# Fitting a minibinder to a phage head-tail connector protein

The binder covers a largely helical surface of the phage gp6-like head-tail connector protein, where aromatic and aliphatic side chains lie among charged ones and beside a loop. All structures and outcomes here are computed rather than measured, so real binding may differ.

Target sequence: MTALLTLEEIKAHLRVDHDADDDMLMDKVRQATAVLLAYIQGSRDKVIREDGELIQGEALTRMKGAAMRLTGMLYRNPDLAEREELLQGELPFSVSVLIYDLRCPTVL

Starting minibinder, 77 residues: SLEEDVEELYRKLDYGQVSEKQAIEKIKELLRKGYEPEDIIREMRRILRRYQDDEEFRRLFVREFIRLLREAIEELQ

Co-folded model of the target and the binder:
Amino acid sequence: MTALLTLEEIKAHLRVDHDADDDMLMDKVRQATAVLLAYIQGSRDKVIREDGELIQGEALTRMKGAAMRLTGMLYRNPDLAEREELLQGELPFSVSVLIYDLRCPTVL
Amino acid sequence: SLEEDVEELYRKLDYGQVSEKQAIEKIKELLRKGYEPEDIIREMRRILRRYQDDEEFRRLFVREFIRLLREAIEELQ
């Protein structure tokens, strides 16, 4: 499955120094990745190639920042994953601020 | 107080506890209490400096918060 962050990156960000949550953390990373890529719609191609390789640049940097924040929220607040708004593709505000401008802006 | 009300909103926004729609409704509550938009923005900037180190993140947060505030004002008119 596509992931914007490696296990090492997310553990470093969250300062998790044990291995007990490794599988759960990566499940949250993959969930966050899917939500964020769907959120930016047509701009997906600025971040990830068809073969799954990440495209280095400002868009990826902001997407990784958003992924770190969203994963952290999911890790701290398990109930967040079940919220109707997130299931419908709405992002927490502090996540969307990083990537709102990436949403397929054809006129802006 | 303005400080307490804006800090509560900040925490809910930062922790993912409210949707954008819910945030707009909470901003409308602040406006109904008589707080001025400029005072709400100034307090949010102060709170962000306290809790968020990244200047670019703070700038983006404030920009998007002002968008929600503008929407709340329009809904009250």

At the outset, binder helix 4 lies across target Phe93, Val97, Leu98 and Tyr100, with helix 1 and the following loop alongside. Each round makes one or more substitutions in the template, the best design so far.

## Helix 4 and the hydrophobic patch

What do Leu13Met, Leu60His and Glu64Pro together do to complex formation? It is predicted to be strongly disfavoured. The original side chains rest on target Phe93, Val97, Leu98 and Tyr100, whereas the variant finds no reliable placement. Proline may disturb helix 4, but any of the three could be responsible.

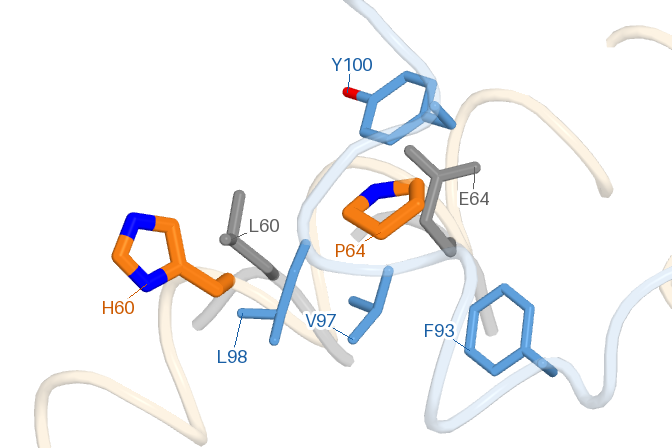
Glu64Pro and Leu60His near target Phe93, Val97, Leu98 and Tyr100, with old side chains gray, new ones orange and target residues blue. Only one of the repeated predictions is pictured each time, with dashes for its possible hydrogen bonds; the text goes by what most predictions agree on, which may be fewer bonds.

Is there a binding penalty from Glu64Asn? None; the prediction is a bonus, and this becomes the template. Asparagine gives up target Tyr100 but keeps Phe93 and Val97, while binder Leu60 gains contact with target Arg62. A short, neutral amide probably costs less to place against this greasy surface than a charged carboxylate.

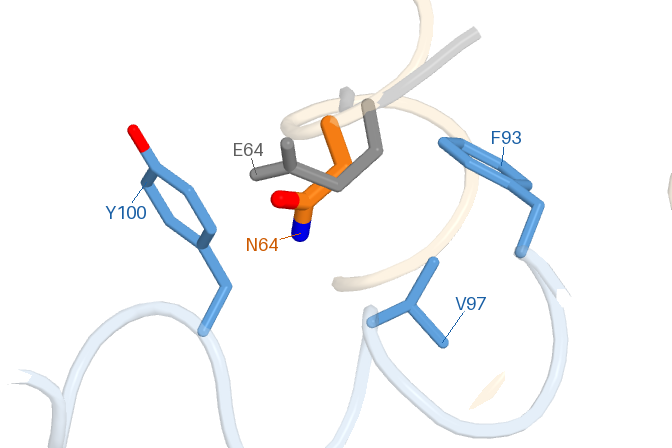
Glu64Asn beside target Phe93, Val97 and Tyr100.

Is the effect of Leu60Val with Arg67Ala on affinity positive, negative or null? The predicted effect is strongly negative. Leu60 lies against target Arg62 and Leu98, and Arg67 against target Tyr100. With both shortened, the binder's position becomes uncertain, perhaps because too little surface meets the target.

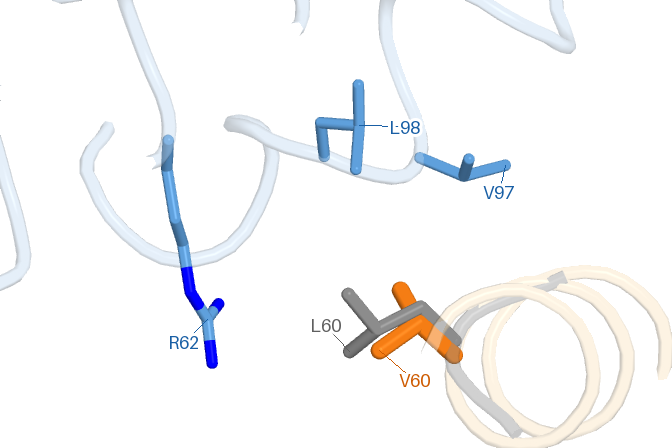
Leu60Val, overlaid on the template's pose, near target Arg62, Val97 and Leu98.

## The site by target Arg69 and the binder's helix 2

If Phe57Tyr goes into the binder, is the complex more or less stable? It is modelled as about equally stable, so the template stays. The ring still meets target Arg69, Val97 and Leu98 but leaves Ser94. Elsewhere, binder Val18 forms a backbone hydrogen bond with target Phe93, and binder Lys21 touches target Glu90, without a net gain.

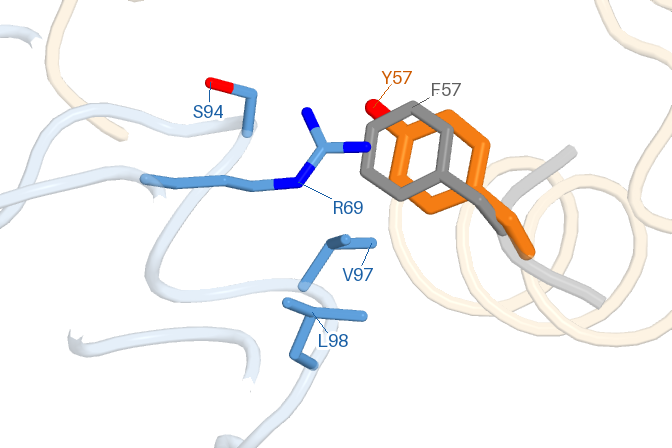
Phe57Tyr among target Arg69, Ser94, Val97 and Leu98.

Do Glu20Thr and Arg67Tyr improve, impair or maintain binding? They are expected to impair it severely. In the template, Glu20 in helix 2 only grazes target Phe93, Ser96 and Tyr100, while Arg67 leans on Tyr100. The variant has no dependable bound arrangement, so its contacts cannot tell us why.

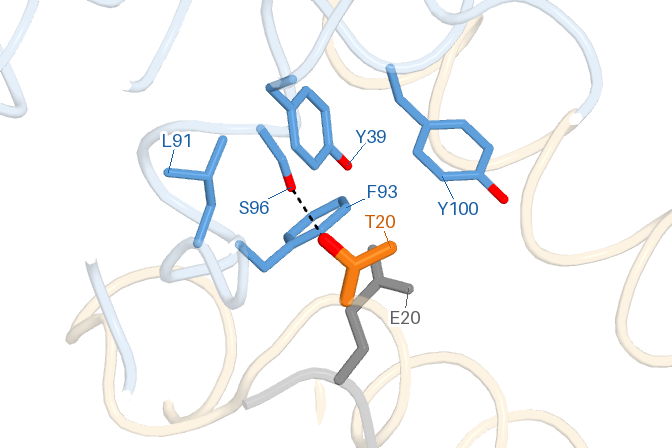
Glu20Thr near target Tyr39, Phe93, Ser96 and Tyr100.

Are Phe57Leu and Arg59Val worth keeping for binding? Not especially; predicted binding barely changes. Leucine only brushes target Arg69 and Leu98, and binder Leu60 loses Leu98. However, valine removes a positive charge near target Arg62, and binder residues 17, 18 and 21 gain contacts. Losses and gains may cancel.

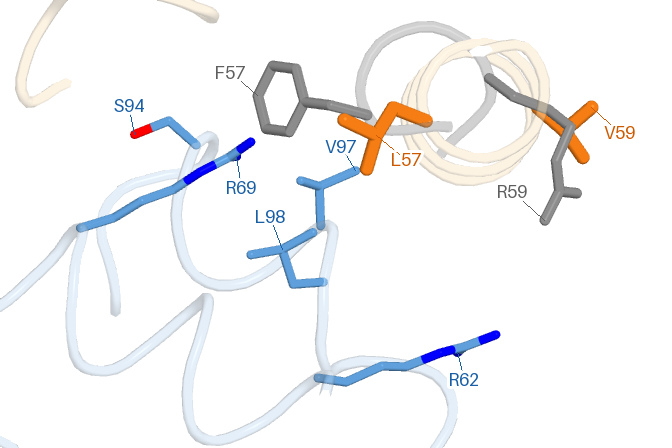
Phe57Leu and Arg59Val near target Arg62, Arg69, Val97 and Leu98.

What does Phe57Ser do to complex formation? It is predicted to be disfavoured. Serine holds none of the ring's contacts, and binder Leu60 again loses target Leu98. The Val18 backbone bond appears here too, so it does not guarantee improvement. Since tyrosine and leucine were tolerated, position 57 seems to need hydrophobic bulk.

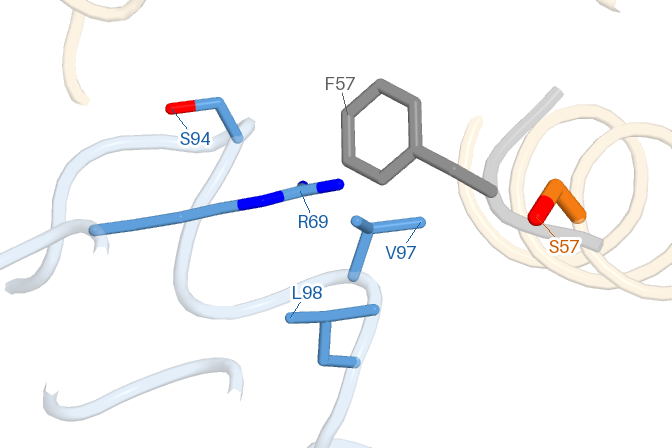
Phe57Ser facing target Arg69, Ser94, Val97 and Leu98.

## Helix 1, the loop and their neighbours on helix 4

Do Ser19Asn and Leu60Tyr carry a binding penalty? No, they bring a predicted bonus, and both enter the template. Asn19 keeps serine's hydrogen bond to target Glu90. Tyr60 retains target Arg62 and Leu98, reaches Val97 and adds a hydrogen bond to Arg62, while binder Leu13 gains a backbone bond to target Ser94. A ring with a polar tip plausibly suits this boundary between greasy and charged surface, though neither substitution is tested alone.

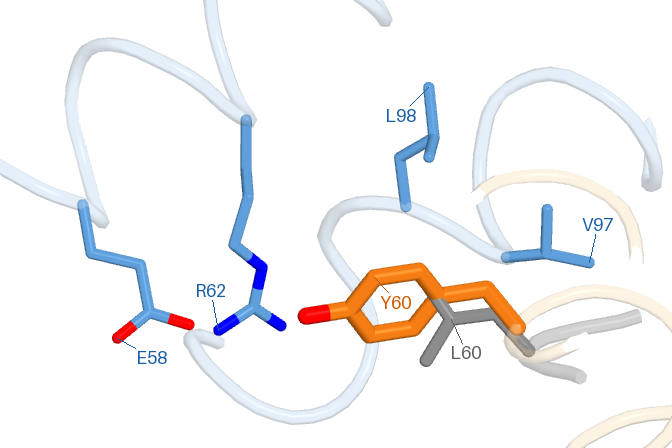
Leu60Tyr near target Glu58, Arg62, Val97 and Leu98.

Is the combined effect of Leu13Ile, Asp14Glu and Arg67Glu on affinity positive, negative or null? It is computed to be strongly negative. Ile13 still touches target Phe93 and Glu67 touches target Tyr100, and Glu14 forms a salt bridge with target Arg69. But the binder shifts: positions 13 and 14 lose their backbone bonds to target Ser94, and binder Gln52 and Tyr60 lose their hydrogen bonds to target Arg69 and Arg62, respectively. New bonds, including some to target Tyr39 and Glu58, apparently cannot compensate.

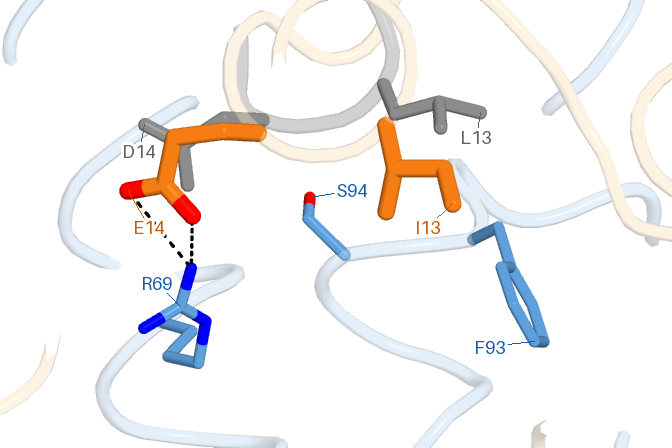
Asp14Glu and Leu13Ile beside target Arg69, Phe93 and Ser94.

With Asn19Tyr and Phe61Met, is the complex more or less stable? It is predicted to be about as stable, and neither is retained. Tyr19 spreads over target Glu85, Glu90, Leu91 and Pro92 but gives up the hydrogen bond to Glu90. Met61 keeps target Phe93 and adds Ser94 and Val97, while binder Asp14 loses its bond to Ser94. Wider contact need not mean a better design.

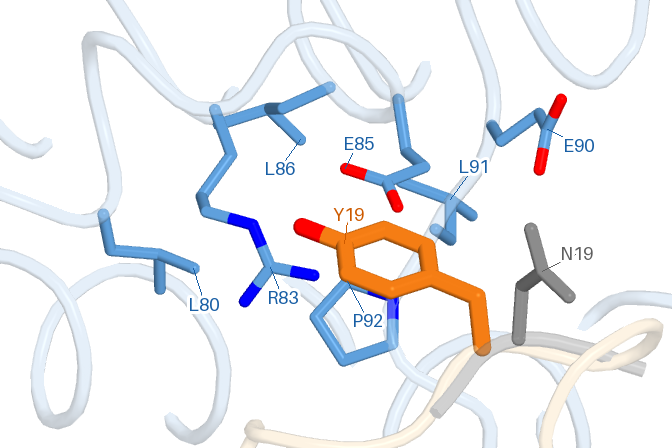
Asn19Tyr near target Glu85, Glu90, Leu91 and Pro92.

Do Val18Leu and Phe57Tyr improve, impair or maintain binding? They are expected to improve it, and the pair joins the template. Where Val18 hardly reaches target Pro92 and Phe93, Leu18 makes a backbone-to-backbone hydrogen bond with Phe93. Tyr57 keeps target Arg69, Val97 and Leu98 and now hydrogen-bonds to the Ser94 backbone. Phe57Tyr alone was neutral in an earlier template, so the gain may come from Leu18, the changed surroundings or their combination.

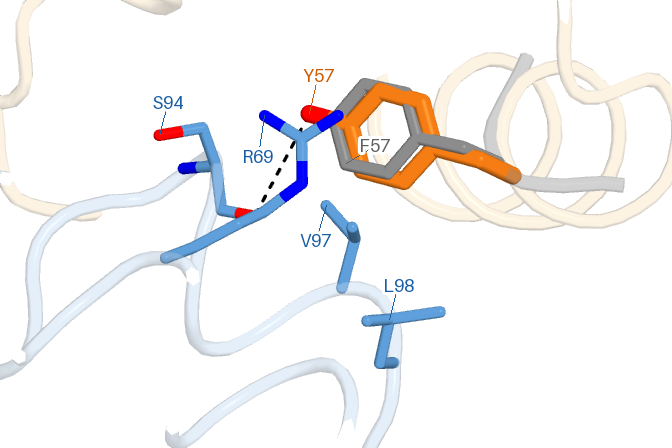
Phe57Tyr beside target Arg69, Ser94, Val97 and Leu98.

## Along helix 4 and around the rim

Are Tyr60Ile and Arg67Pro worth adopting for binding? Not especially; the computed difference is negligible. Isoleucine loses the hydrogen bond to target Arg62 and only skims Val97 and Leu98, while proline still meets target Tyr100. Binder residues 13, 14 and 19 lose polar contacts, but binder Glu20 gains hydrogen bonds to target Tyr39 and Ser96, perhaps offsetting them. The contacts do not explain why this helix tolerates a proline here.

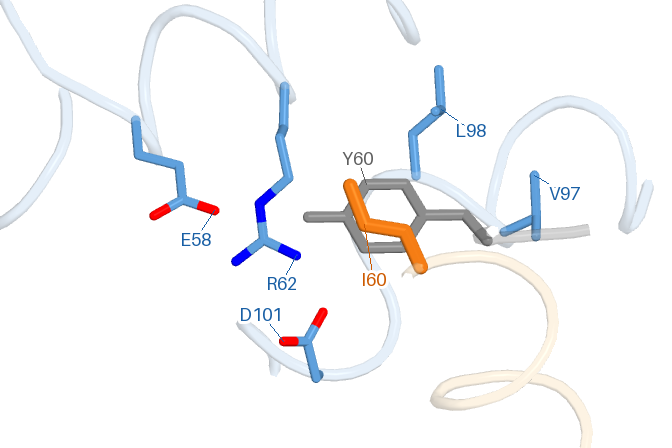
Tyr60Ile near target Arg62, Val97 and Leu98.

How do Tyr60Trp and Asn64Tyr affect complex formation? It is predicted to be disfavoured. Trp60 reaches target Tyr100 and Asp101 but loses Val97 and the Arg62 hydrogen bond. Tyr64 covers more surface and bonds to target Ser96, yet forfeits the hydrogen bond that Asn64 makes to the target Val97 backbone in this template. Binder Leu13 also loses its bond to target Ser94. Two larger rings may be too bulky to preserve the fit.

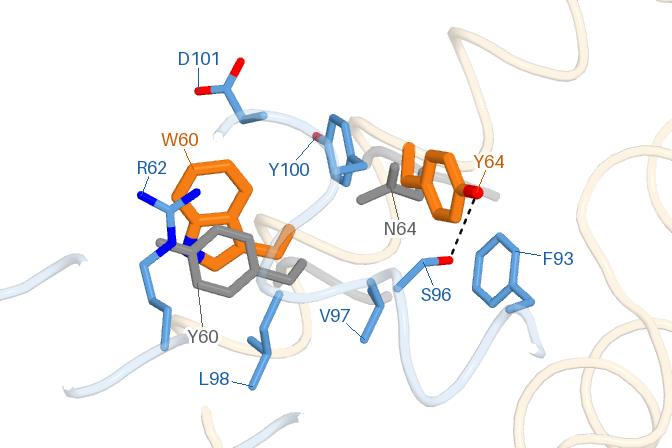
Tyr60Trp and Asn64Tyr near target Arg62, Phe93, Ser96, Val97 and Tyr100.

Is there a binding penalty from Leu13Asn, Phe61Met and Arg67Val? Yes, a large one is predicted. Leu13 and Phe61 normally press on target Phe93, and Arg67 on target Tyr100, but the variant cannot be placed with confidence. Met61 was tolerated in another combination, which casts suspicion on the other two. A polar residue at 13 could be a poor partner for the target's ring.

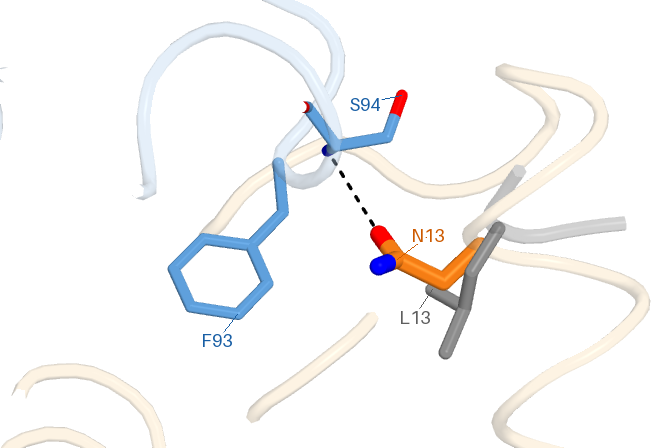
Leu13Asn beside target Phe93 and Ser94.

Is the effect of Tyr60Lys, Asn64Val and Leu68Ala on affinity positive, negative or null? The prediction is negative. Lys60 replaces packing and a hydrogen bond with a positive charge near target Arg62. Val64 adds target Tyr100 but cannot hydrogen-bond through its side chain, and Ala68 no longer reaches target Phe93. Each could contribute, despite new packing by binder Ala23 and Phe61.

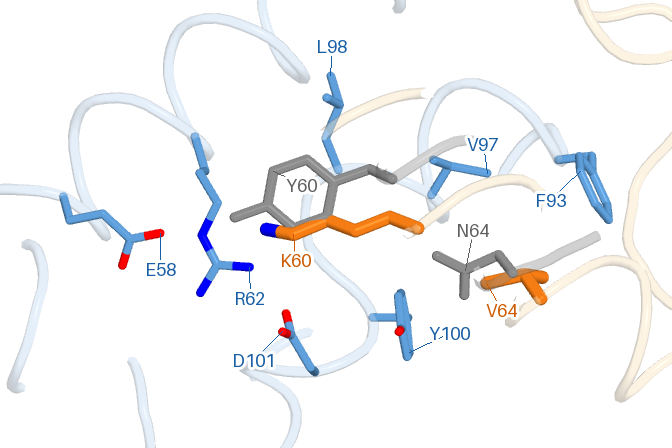
Tyr60Lys and Asn64Val near target Arg62, Phe93, Val97 and Tyr100.

If Tyr15Ala, Asp53Glu and Leu69Val go into the binder, is the complex more or less stable? It is modelled as more stable, and all three are kept. Position 15 scarcely touches target Met73 before or after, and binder positions 53 and 69 make no lasting target contact. Binder Phe61 gains target Ser94, but the contacts do not really explain the improvement.

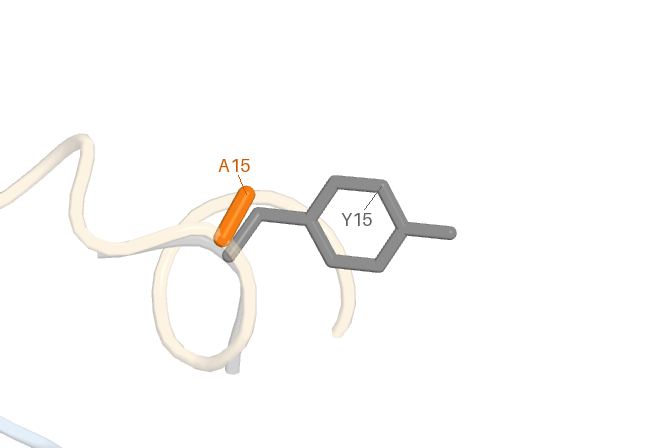
Tyr15Ala, with no target residue close enough to be drawn.

## The interface as a whole

This last template is the best design, predicted to bind far better than the start and with a confidently modelled interface. It carries Tyr15Ala, Val18Leu, Ser19Asn, Asp53Glu, Phe57Tyr, Leu60Tyr, Glu64Asn and Leu69Val.

Final sequence: SLEEDVEELYRKLDAGQLNEKQAIEKIKELLRKGYEPEDIIREMRRILRRYQEDEEYRRYFVRNFIRLVREAIEELQ

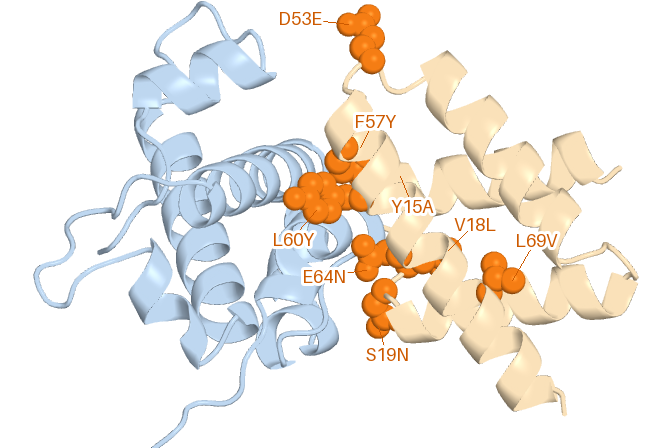
The final complex, with the target pale blue, the binder pale orange and side chains that differ from the start as orange spheres.

The predictions favour a binder that surrounds target Phe93 with hydrophobic side chains at 13, 61 and 68, and covers target Val97 and Leu98 from positions 57 and 60. Position 57 appears to need bulk. Tyrosine at both 57 and 60 combines packing with hydrogen bonding, although isoleucine at 60 was tolerated in one pairing. At 64, a small neutral amide is the best-supported choice.

Around this core, the favoured design bonds through its backbone at 13 and 18 to target Ser94 and Phe93. Binder Asn19 and Lys21 engage target Glu90, binder Gln52 meets target Arg69, and binder Arg63 pairs with target Asp101.

The predictions argue against a tiny polar residue at 57 and, less directly, against positive charge at 60, larger rings at both 60 and 64, or trimming Leu68. Leu13 and Arg67 are safest left alone: every variant changing 13, and all but the proline variant at 67, fared far worse, though always with other substitutions present.